Engineer: The target is a DUF305 domain-containing protein from Alphaproteobacteria: MRPFSLALLCCLPTLPVFAETMDHTAHQAPVSEASQAYLDASAAMHEQMDQKLTGNPDVDFIRGMIPHHQGAVAMAQAVLKYGSDPEVRKLAQGVIAAQEAEIAWMTNWLANQDEKPMN

The starting minibinder is: QGISEKELSRQLGNVFDAAMEMEDEPRKEQEEYLLNAGRLFMTAFGFSEKEQEEVIAEMKKIMKEMGGEEPEVWIKALLQELKDAIMAKQ

Modelled complex:
Amino acid sequence: MRPFSLALLCCLPTLPVFAETMDHTAHQAPVSEASQAYLDASAAMHEQMDQKLTGNPDVDFIRGMIPHHQGAVAMAQAVLKYGSDPEVRKLAQGVIAAQEAEIAWMTNWLANQDEKPMN
Amino acid sequence: QGISEKELSRQLGNVFDAAMEMEDEPRKEQEEYLLNAGRLFMTAFGFSEKEQEEVIAEMKKIMKEMGGEEPEVWIKALLQELKDAIMAKQ
């Protein structure tokens, strides 16, 4: 039943650990300001999107999409600050205009959802 | 009810900052960017095509009247006109 693969267990003694990484300083390469800006935008977006669902699919969509768009705007602002490619910069400026307009729409929509009157 | 003036100012403030990042662009490119942003916002707030044309015409009048001003000055005036139109629509 088990003439089998016991030999494989001995093949994993960390030797593929890139020997050049035994020095802990190799793992401490600095994160650029641009990379840190993207990491910060991603972290803030995920934290704000991690909300309890109300069970109303329209409300839940809007509540999730606002922080998602704010994260996209933050990334676009970062590439305008740190990037240099003119086509990417033009795209980022377009993202800001379009997604800020959508954030405004979504914020306005939520503000109008106080409580639907039963009459 | 609806979006507060403070919250709308926040979104338009990010559009202002994006337009100011067009540092090597001719002024015409900043003007076209801001007119497009205005259309996107007015569409989001349910402006009809006719209403949008009226606001765009006023924004173009501001751009023409302020042709000698620094970008920080004329862009702020332009976005204030857009903000006033949106707040009045509500």

Analyst: All structures and effects here are computed predictions, with no experimental confirmation.

Engineer: The first mutant changes binder methionine 22 to serine. The methionine rests against the target's Gln93. What happens?

Analyst: Predicted affinity is essentially unchanged, so the starting design remains the current lead. Serine only grazes Gln93, suggesting that this packing is dispensable.

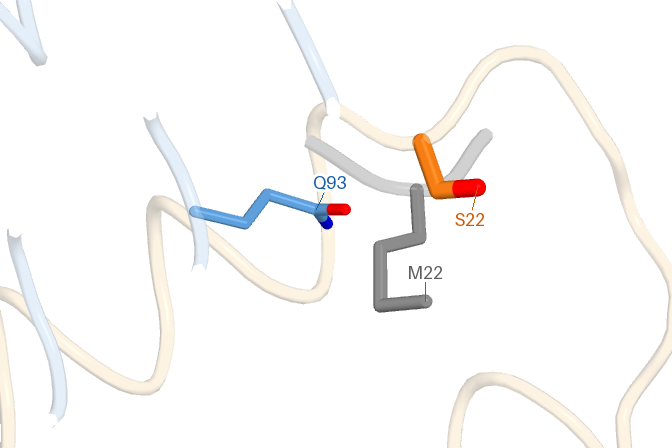
Methionine 22 to serine beside target Gln93, with the old side chain gray, the new one orange and target residues blue. Each close-up shows one of several predicted models, with close polar atoms joined by dashes; the text counts only contacts that most of the models share.

Engineer: And methionine 22 to tyrosine, at that same Gln93 contact?

Analyst: The modelled interaction gets weaker. Tyrosine touches target Leu80, Arg89, Lys90 and Gln93 and hydrogen-bonds to the target backbone, but the binder's N-terminal loop loses contacts. Accommodating the ring may shift the binder.

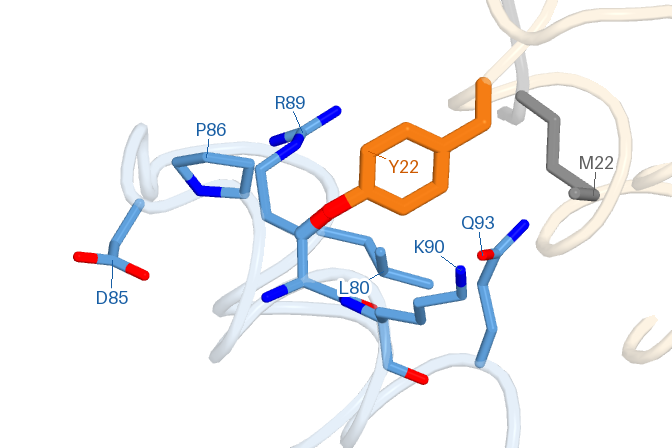
Methionine 22 to tyrosine, with target Leu80, Arg89, Lys90 and Gln93.

Engineer: What about lysine 61 to arginine, in helix 3, where the lysine has no stable target contact?

Analyst: It scores level with the current lead. Arginine makes no lasting contact either, which probably explains the indifference.

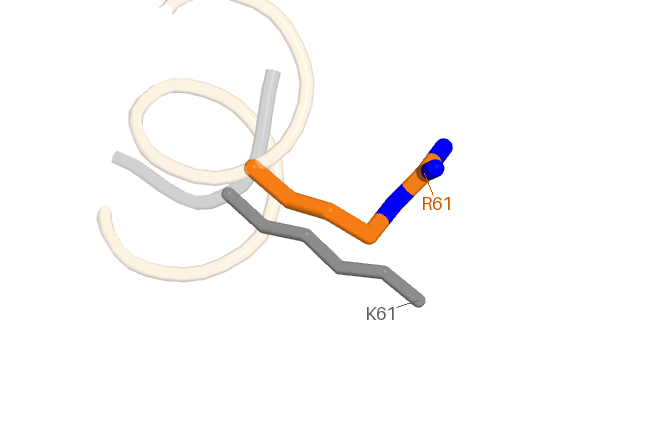
Lysine 61 to arginine, with no target residue close enough to draw.

Engineer: In helix 2, Phe41 lies against target Glu100, Ala101 and Ala104. How does phenylalanine 41 to serine fare?

Analyst: Predicted affinity decreases sharply. No reliable bound arrangement emerges, presumably because a small polar residue cannot replace the ring's broad nonpolar surface.

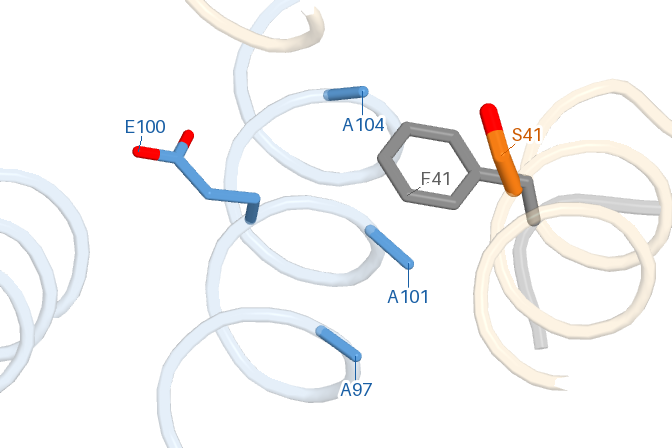
Phenylalanine 41 to serine, with target Glu100, Ala101 and Ala104.

Engineer: Tyr33, on the same helix, touches target Gln93 and Ala97 and hydrogen-bonds to the Gln93 backbone. What of tyrosine 33 to leucine?

Analyst: That is expected to reduce affinity greatly, and the binder's placement becomes uncertain. Leucine lacks both ring and hydroxyl, and either loss could matter.

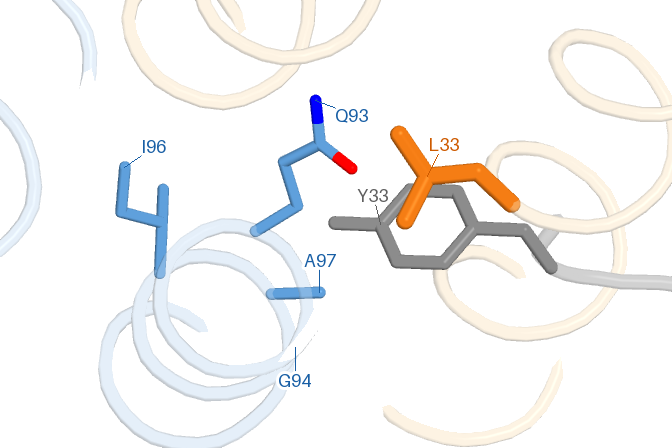
Tyrosine 33 to leucine, with target Gln93 and Ala97.

Engineer: Ala44 sits against target Trp105. What does alanine 44 to leucine do?

Analyst: Predicted affinity holds steady, so alanine stays. Leucine keeps Trp105 and reaches target Ala101 and Glu102, so there seems to be room, but little reward for filling it.

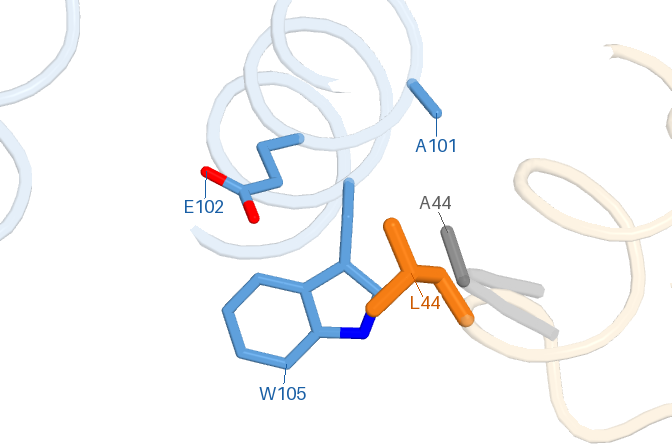
Alanine 44 to leucine, with target Ala101, Glu102 and Trp105.

Engineer: And alanine 44 to valine, against that tryptophan?

Analyst: This mutant scores below the current lead, although valine touches target Ala101 and Trp105. Since leucine is tolerated, size is an unlikely cause. Valine branches close to the backbone, which may suit this helix poorly.

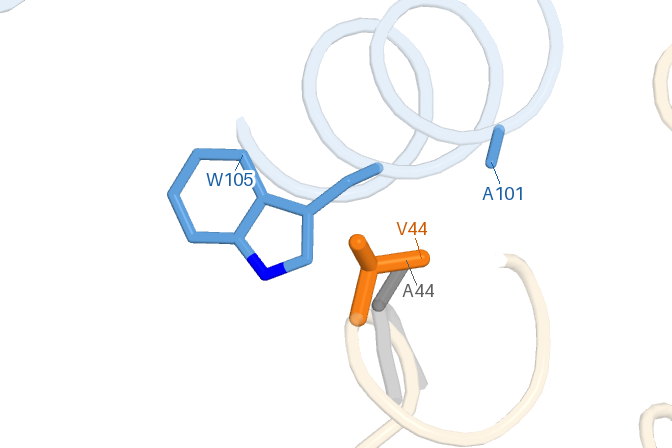
Alanine 44 to valine, with target Ala101 and Trp105.

Engineer: In helix 1, Ala18 meets target Ile96, and its backbone hydrogen-bonds to target Gln93. What about alanine 18 to tyrosine?

Analyst: The modelled interaction gets much weaker, with no dependable docking position. The ring is probably too bulky for such a close approach.

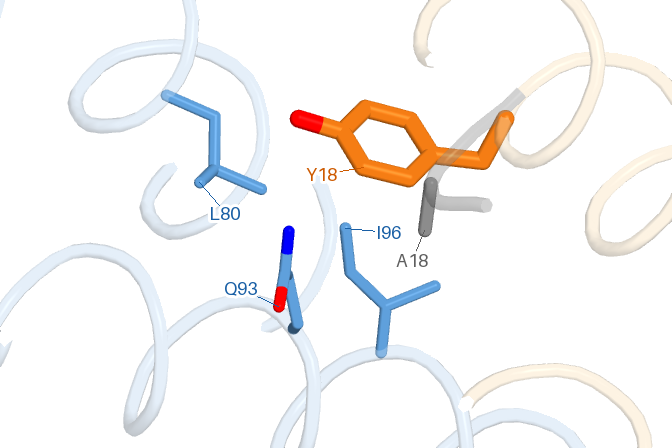
Alanine 18 to tyrosine, with target Leu80, Gln93 and Ile96.

Engineer: Nearby, Glu21 leans on target Leu80, with a hydrogen bond from its backbone to target Arg89. How does glutamate 21 to serine do?

Analyst: Predicted affinity increases, and this mutant becomes the current lead. Serine keeps the backbone bond and adds a hydrogen bond to target Gln93. Elsewhere, binder Arg10 gains a salt bridge to target Glu100, while the N-terminal loop loses contacts. The new bonds may help, as may removing a negative charge beside nonpolar Leu80.

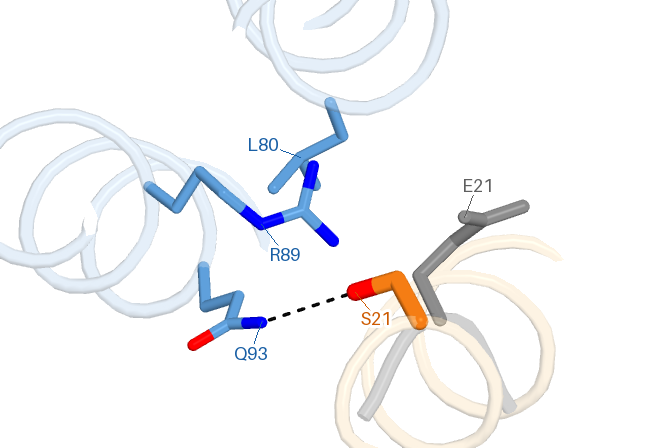
Glutamate 21 to serine, with target Leu80, Arg89 and Gln93.

Engineer: With that serine bonded to Arg89 and Gln93, what follows from serine 21 to arginine?

Analyst: The two score about equally, and serine stays. Arginine loses the Gln93 bond but touches target Leu80 and the like-charged Lys81. That such different residues do equally well suggests that shedding the glutamate is what counts.

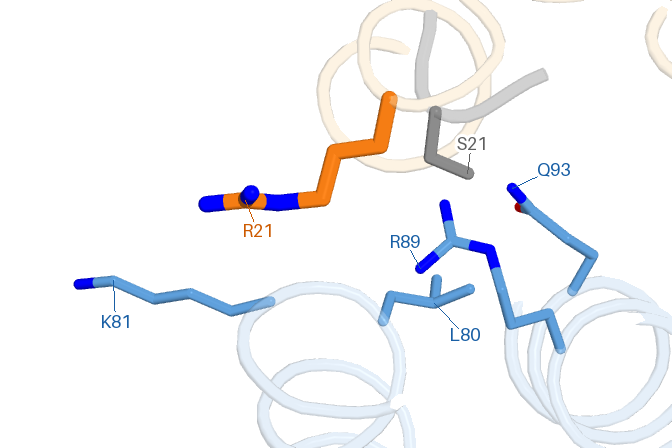
Serine 21 to arginine, with target Leu80, Lys81, Arg89 and Gln93.

Engineer: Ala18 still rests on target Ile96. What about alanine 18 to glycine?

Analyst: Predicted affinity decreases. Glycine loses Ile96 and just brushes target Gln93. Alanine's methyl group likely provides both packing and helix stability.

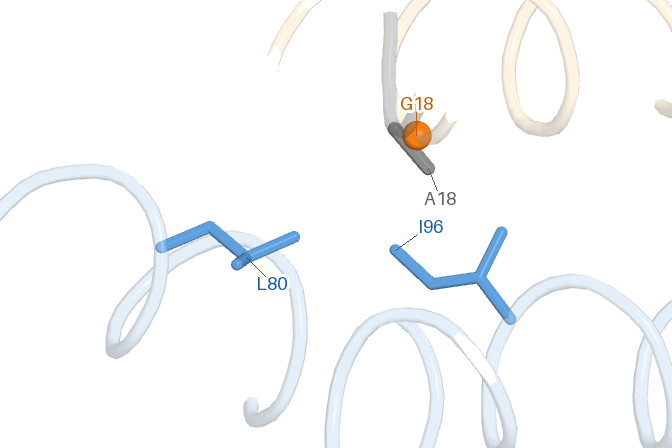
Alanine 18 to glycine, with target Leu80 and Ile96.

Engineer: And alanine 18 to methionine, facing the same isoleucine?

Analyst: It scores far below the current lead. Methionine reaches target Leu80, Gln93 and Ile96, but binder Ser21 loses its hydrogen bonds and binder Arg10 its salt bridge. The longer side chain may wedge the helices apart.

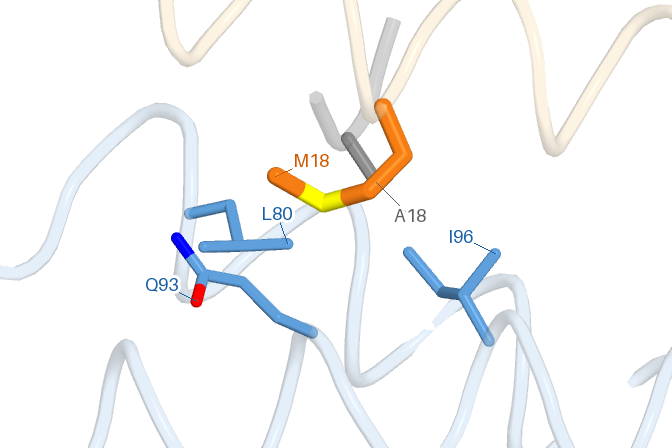
Alanine 18 to methionine, with target Leu80, Gln93 and Ile96.

Engineer: How about alanine 18 to asparagine at that Ile96 contact?

Analyst: Expected affinity falls steeply, and the complex has no trustworthy geometry. A larger, polar group probably fits badly in this tight, nonpolar spot.

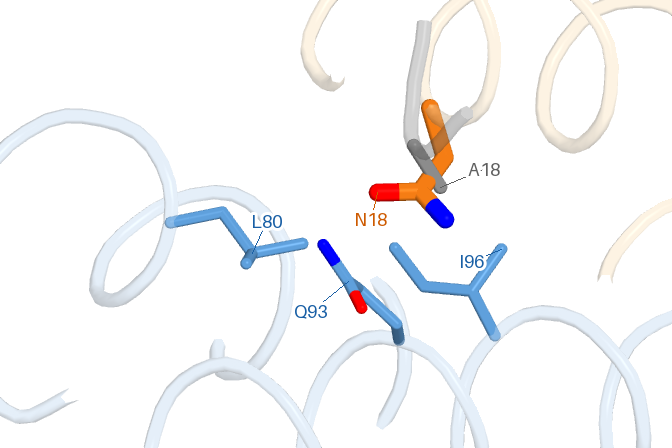
Alanine 18 to asparagine, with target Leu80, Gln93 and Ile96.

Engineer: At the binder's N-terminus, Gln1 only skims target Ala111. What does glutamine 1 to proline do?

Analyst: The modelled interaction gets stronger, so proline joins Ser21 in the current lead. It scarcely reaches target Asn112 and Glu115, but binder Ile3 regains target Thr107 and Asn108, and binder Gln11 meets target Ile103. The Arg10 salt bridge is lost. Proline may steady the loop, though its own contacts explain little.

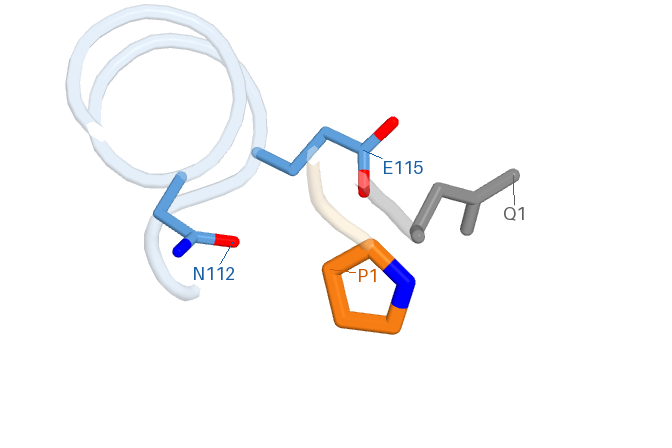
Glutamine 1 to proline, with target Asn112 and Glu115.

Engineer: What about tyrosine 33 to arginine, where the tyrosine covers target Gln93 and Ala97 and bonds to the backbone?

Analyst: Predicted affinity decreases greatly. Arginine gives up those contacts and lies against target Lys90, another positive charge. As with leucine, losing tyrosine's fit is the likely cause, here perhaps worsened by repulsion.

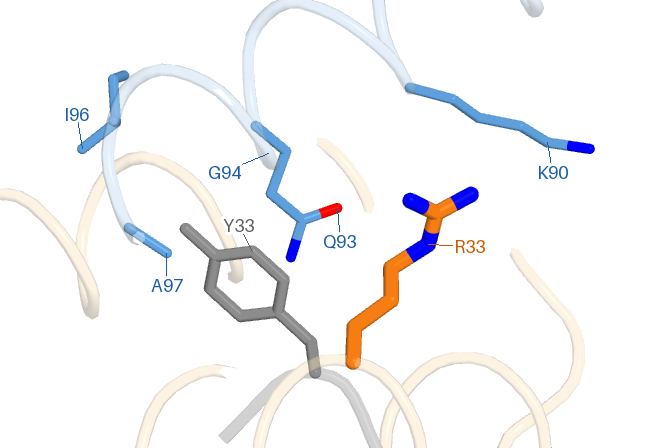
Tyrosine 33 to arginine, with target Lys90, Gln93 and Ala97.

Engineer: Phe45, in helix 2, contacts target Ala104 and Asn108. How does phenylalanine 45 to leucine fare?

Analyst: This substitution is expected to enhance affinity and is carried into the current lead. Leucine keeps the same partners. Binder Arg10 and Gln11 gain bonds to target Glu100, and binder Ala44 reaches target Ala101, while binder Ile3 loses contacts. The smaller side chain may let the helices settle better.

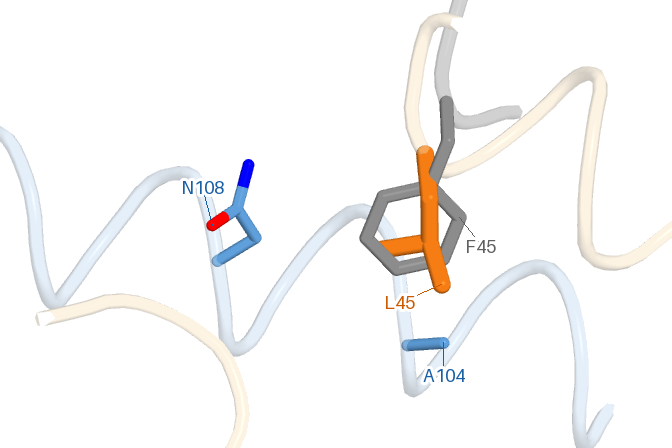
Phenylalanine 45 to leucine, with target Ala104 and Asn108.

Engineer: Leu40 covers target Ala97 and Ala98. What comes of leucine 40 to valine?

Analyst: The mutant scores below the current lead. Valine touches target Ala101 instead, apparently too short to reach the original alanines.

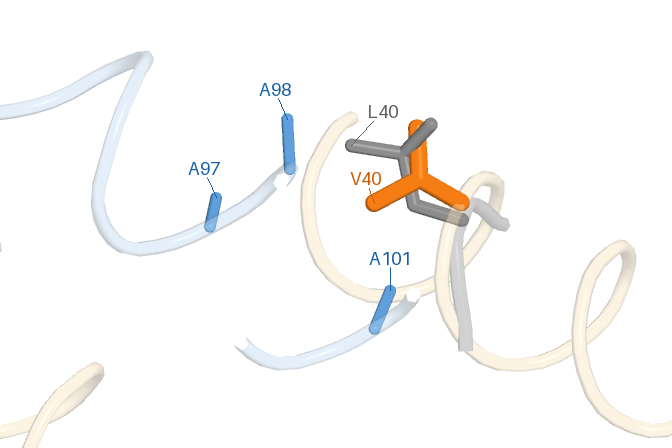
Leucine 40 to valine, with target Ala97, Ala98 and Ala101.

Engineer: Met22 still lies against target Gln93. What about methionine 22 to arginine?

Analyst: The modelled interaction weakens. Arginine touches target Lys90 and hydrogen-bonds to Gln93, while binder Ser21 loses its own bond to that glutamine. Competition for Gln93 or the nearby positive charge may be responsible.

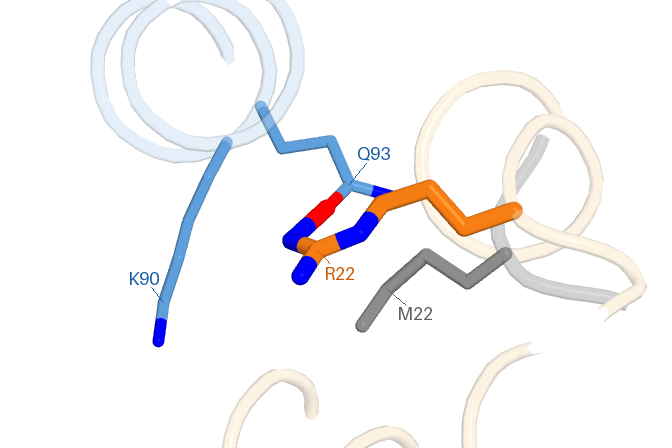
Methionine 22 to arginine, with target Lys90 and Gln93.

Engineer: And phenylalanine 41 to leucine, where the ring spans target Glu100, Ala101 and Ala104?

Analyst: Predicted affinity decreases. Leucine hardly reaches those residues, and binder Glu7 ends up near the like-charged Glu100. Nonpolar character seems insufficient without the ring's reach.

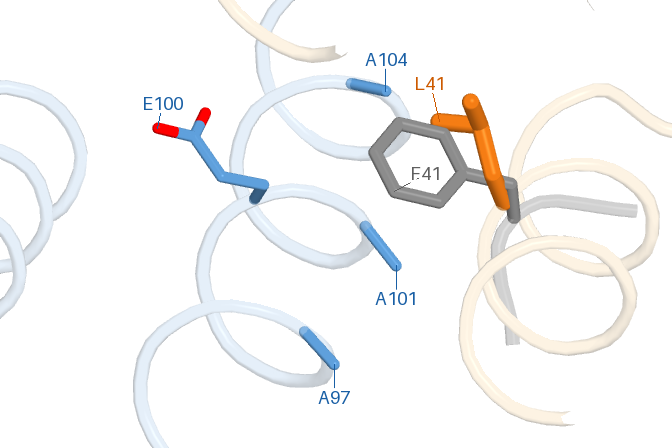
Phenylalanine 41 to leucine, with target Glu100, Ala101 and Ala104.

Engineer: Which design ranks highest overall?

Analyst: The one combining glutamine 1 to proline, glutamate 21 to serine and phenylalanine 45 to leucine. It scores far above the start, with a confidently predicted interface: PGISEKELSRQLGNVFDAAMSMEDEPRKEQEEYLLNAGRLFMTALGFSEKEQEEVIAEMKKIMKEMGGEEPEVWIKALLQELKDAIMAKQ

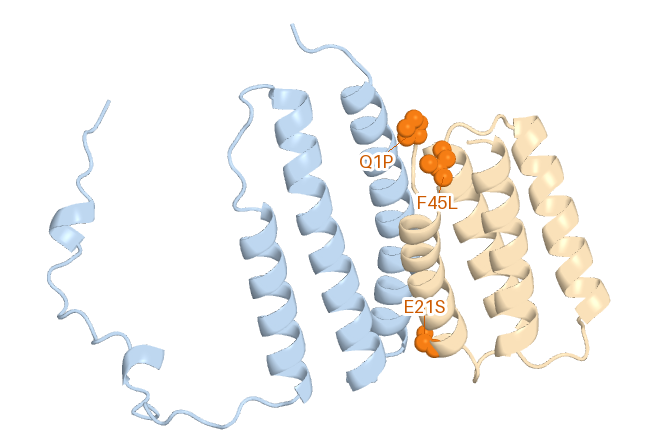
The final complex, with the target pale blue, the binder pale orange and the substituted Pro1, Ser21 and Leu45 side chains as orange spheres.

Engineer: What does this target want from a binder?

Analyst: The predictions favor large side chains covering its alanine-rich helix: binder Tyr33 on target Gln93 and Ala97, Leu40 on target Ala97 and Ala98, and Phe41 across target Glu100, Ala101 and Ala104. Opposite target Ile96, binder position 18 does best with alanine. Around this core, they favor leucine at 45, proline at 1, and serine or arginine over glutamate at 21. Binder Arg10, Gln11 and Asn14 make polar contacts with target Glu100, though no substitution tests them.

They disfavor replacing the binder's aromatics at 33 and 41, glycine or larger residues at 18, valine at 40 or 44, and tyrosine or arginine at 22. Extra contacts alone do not reliably raise predicted affinity.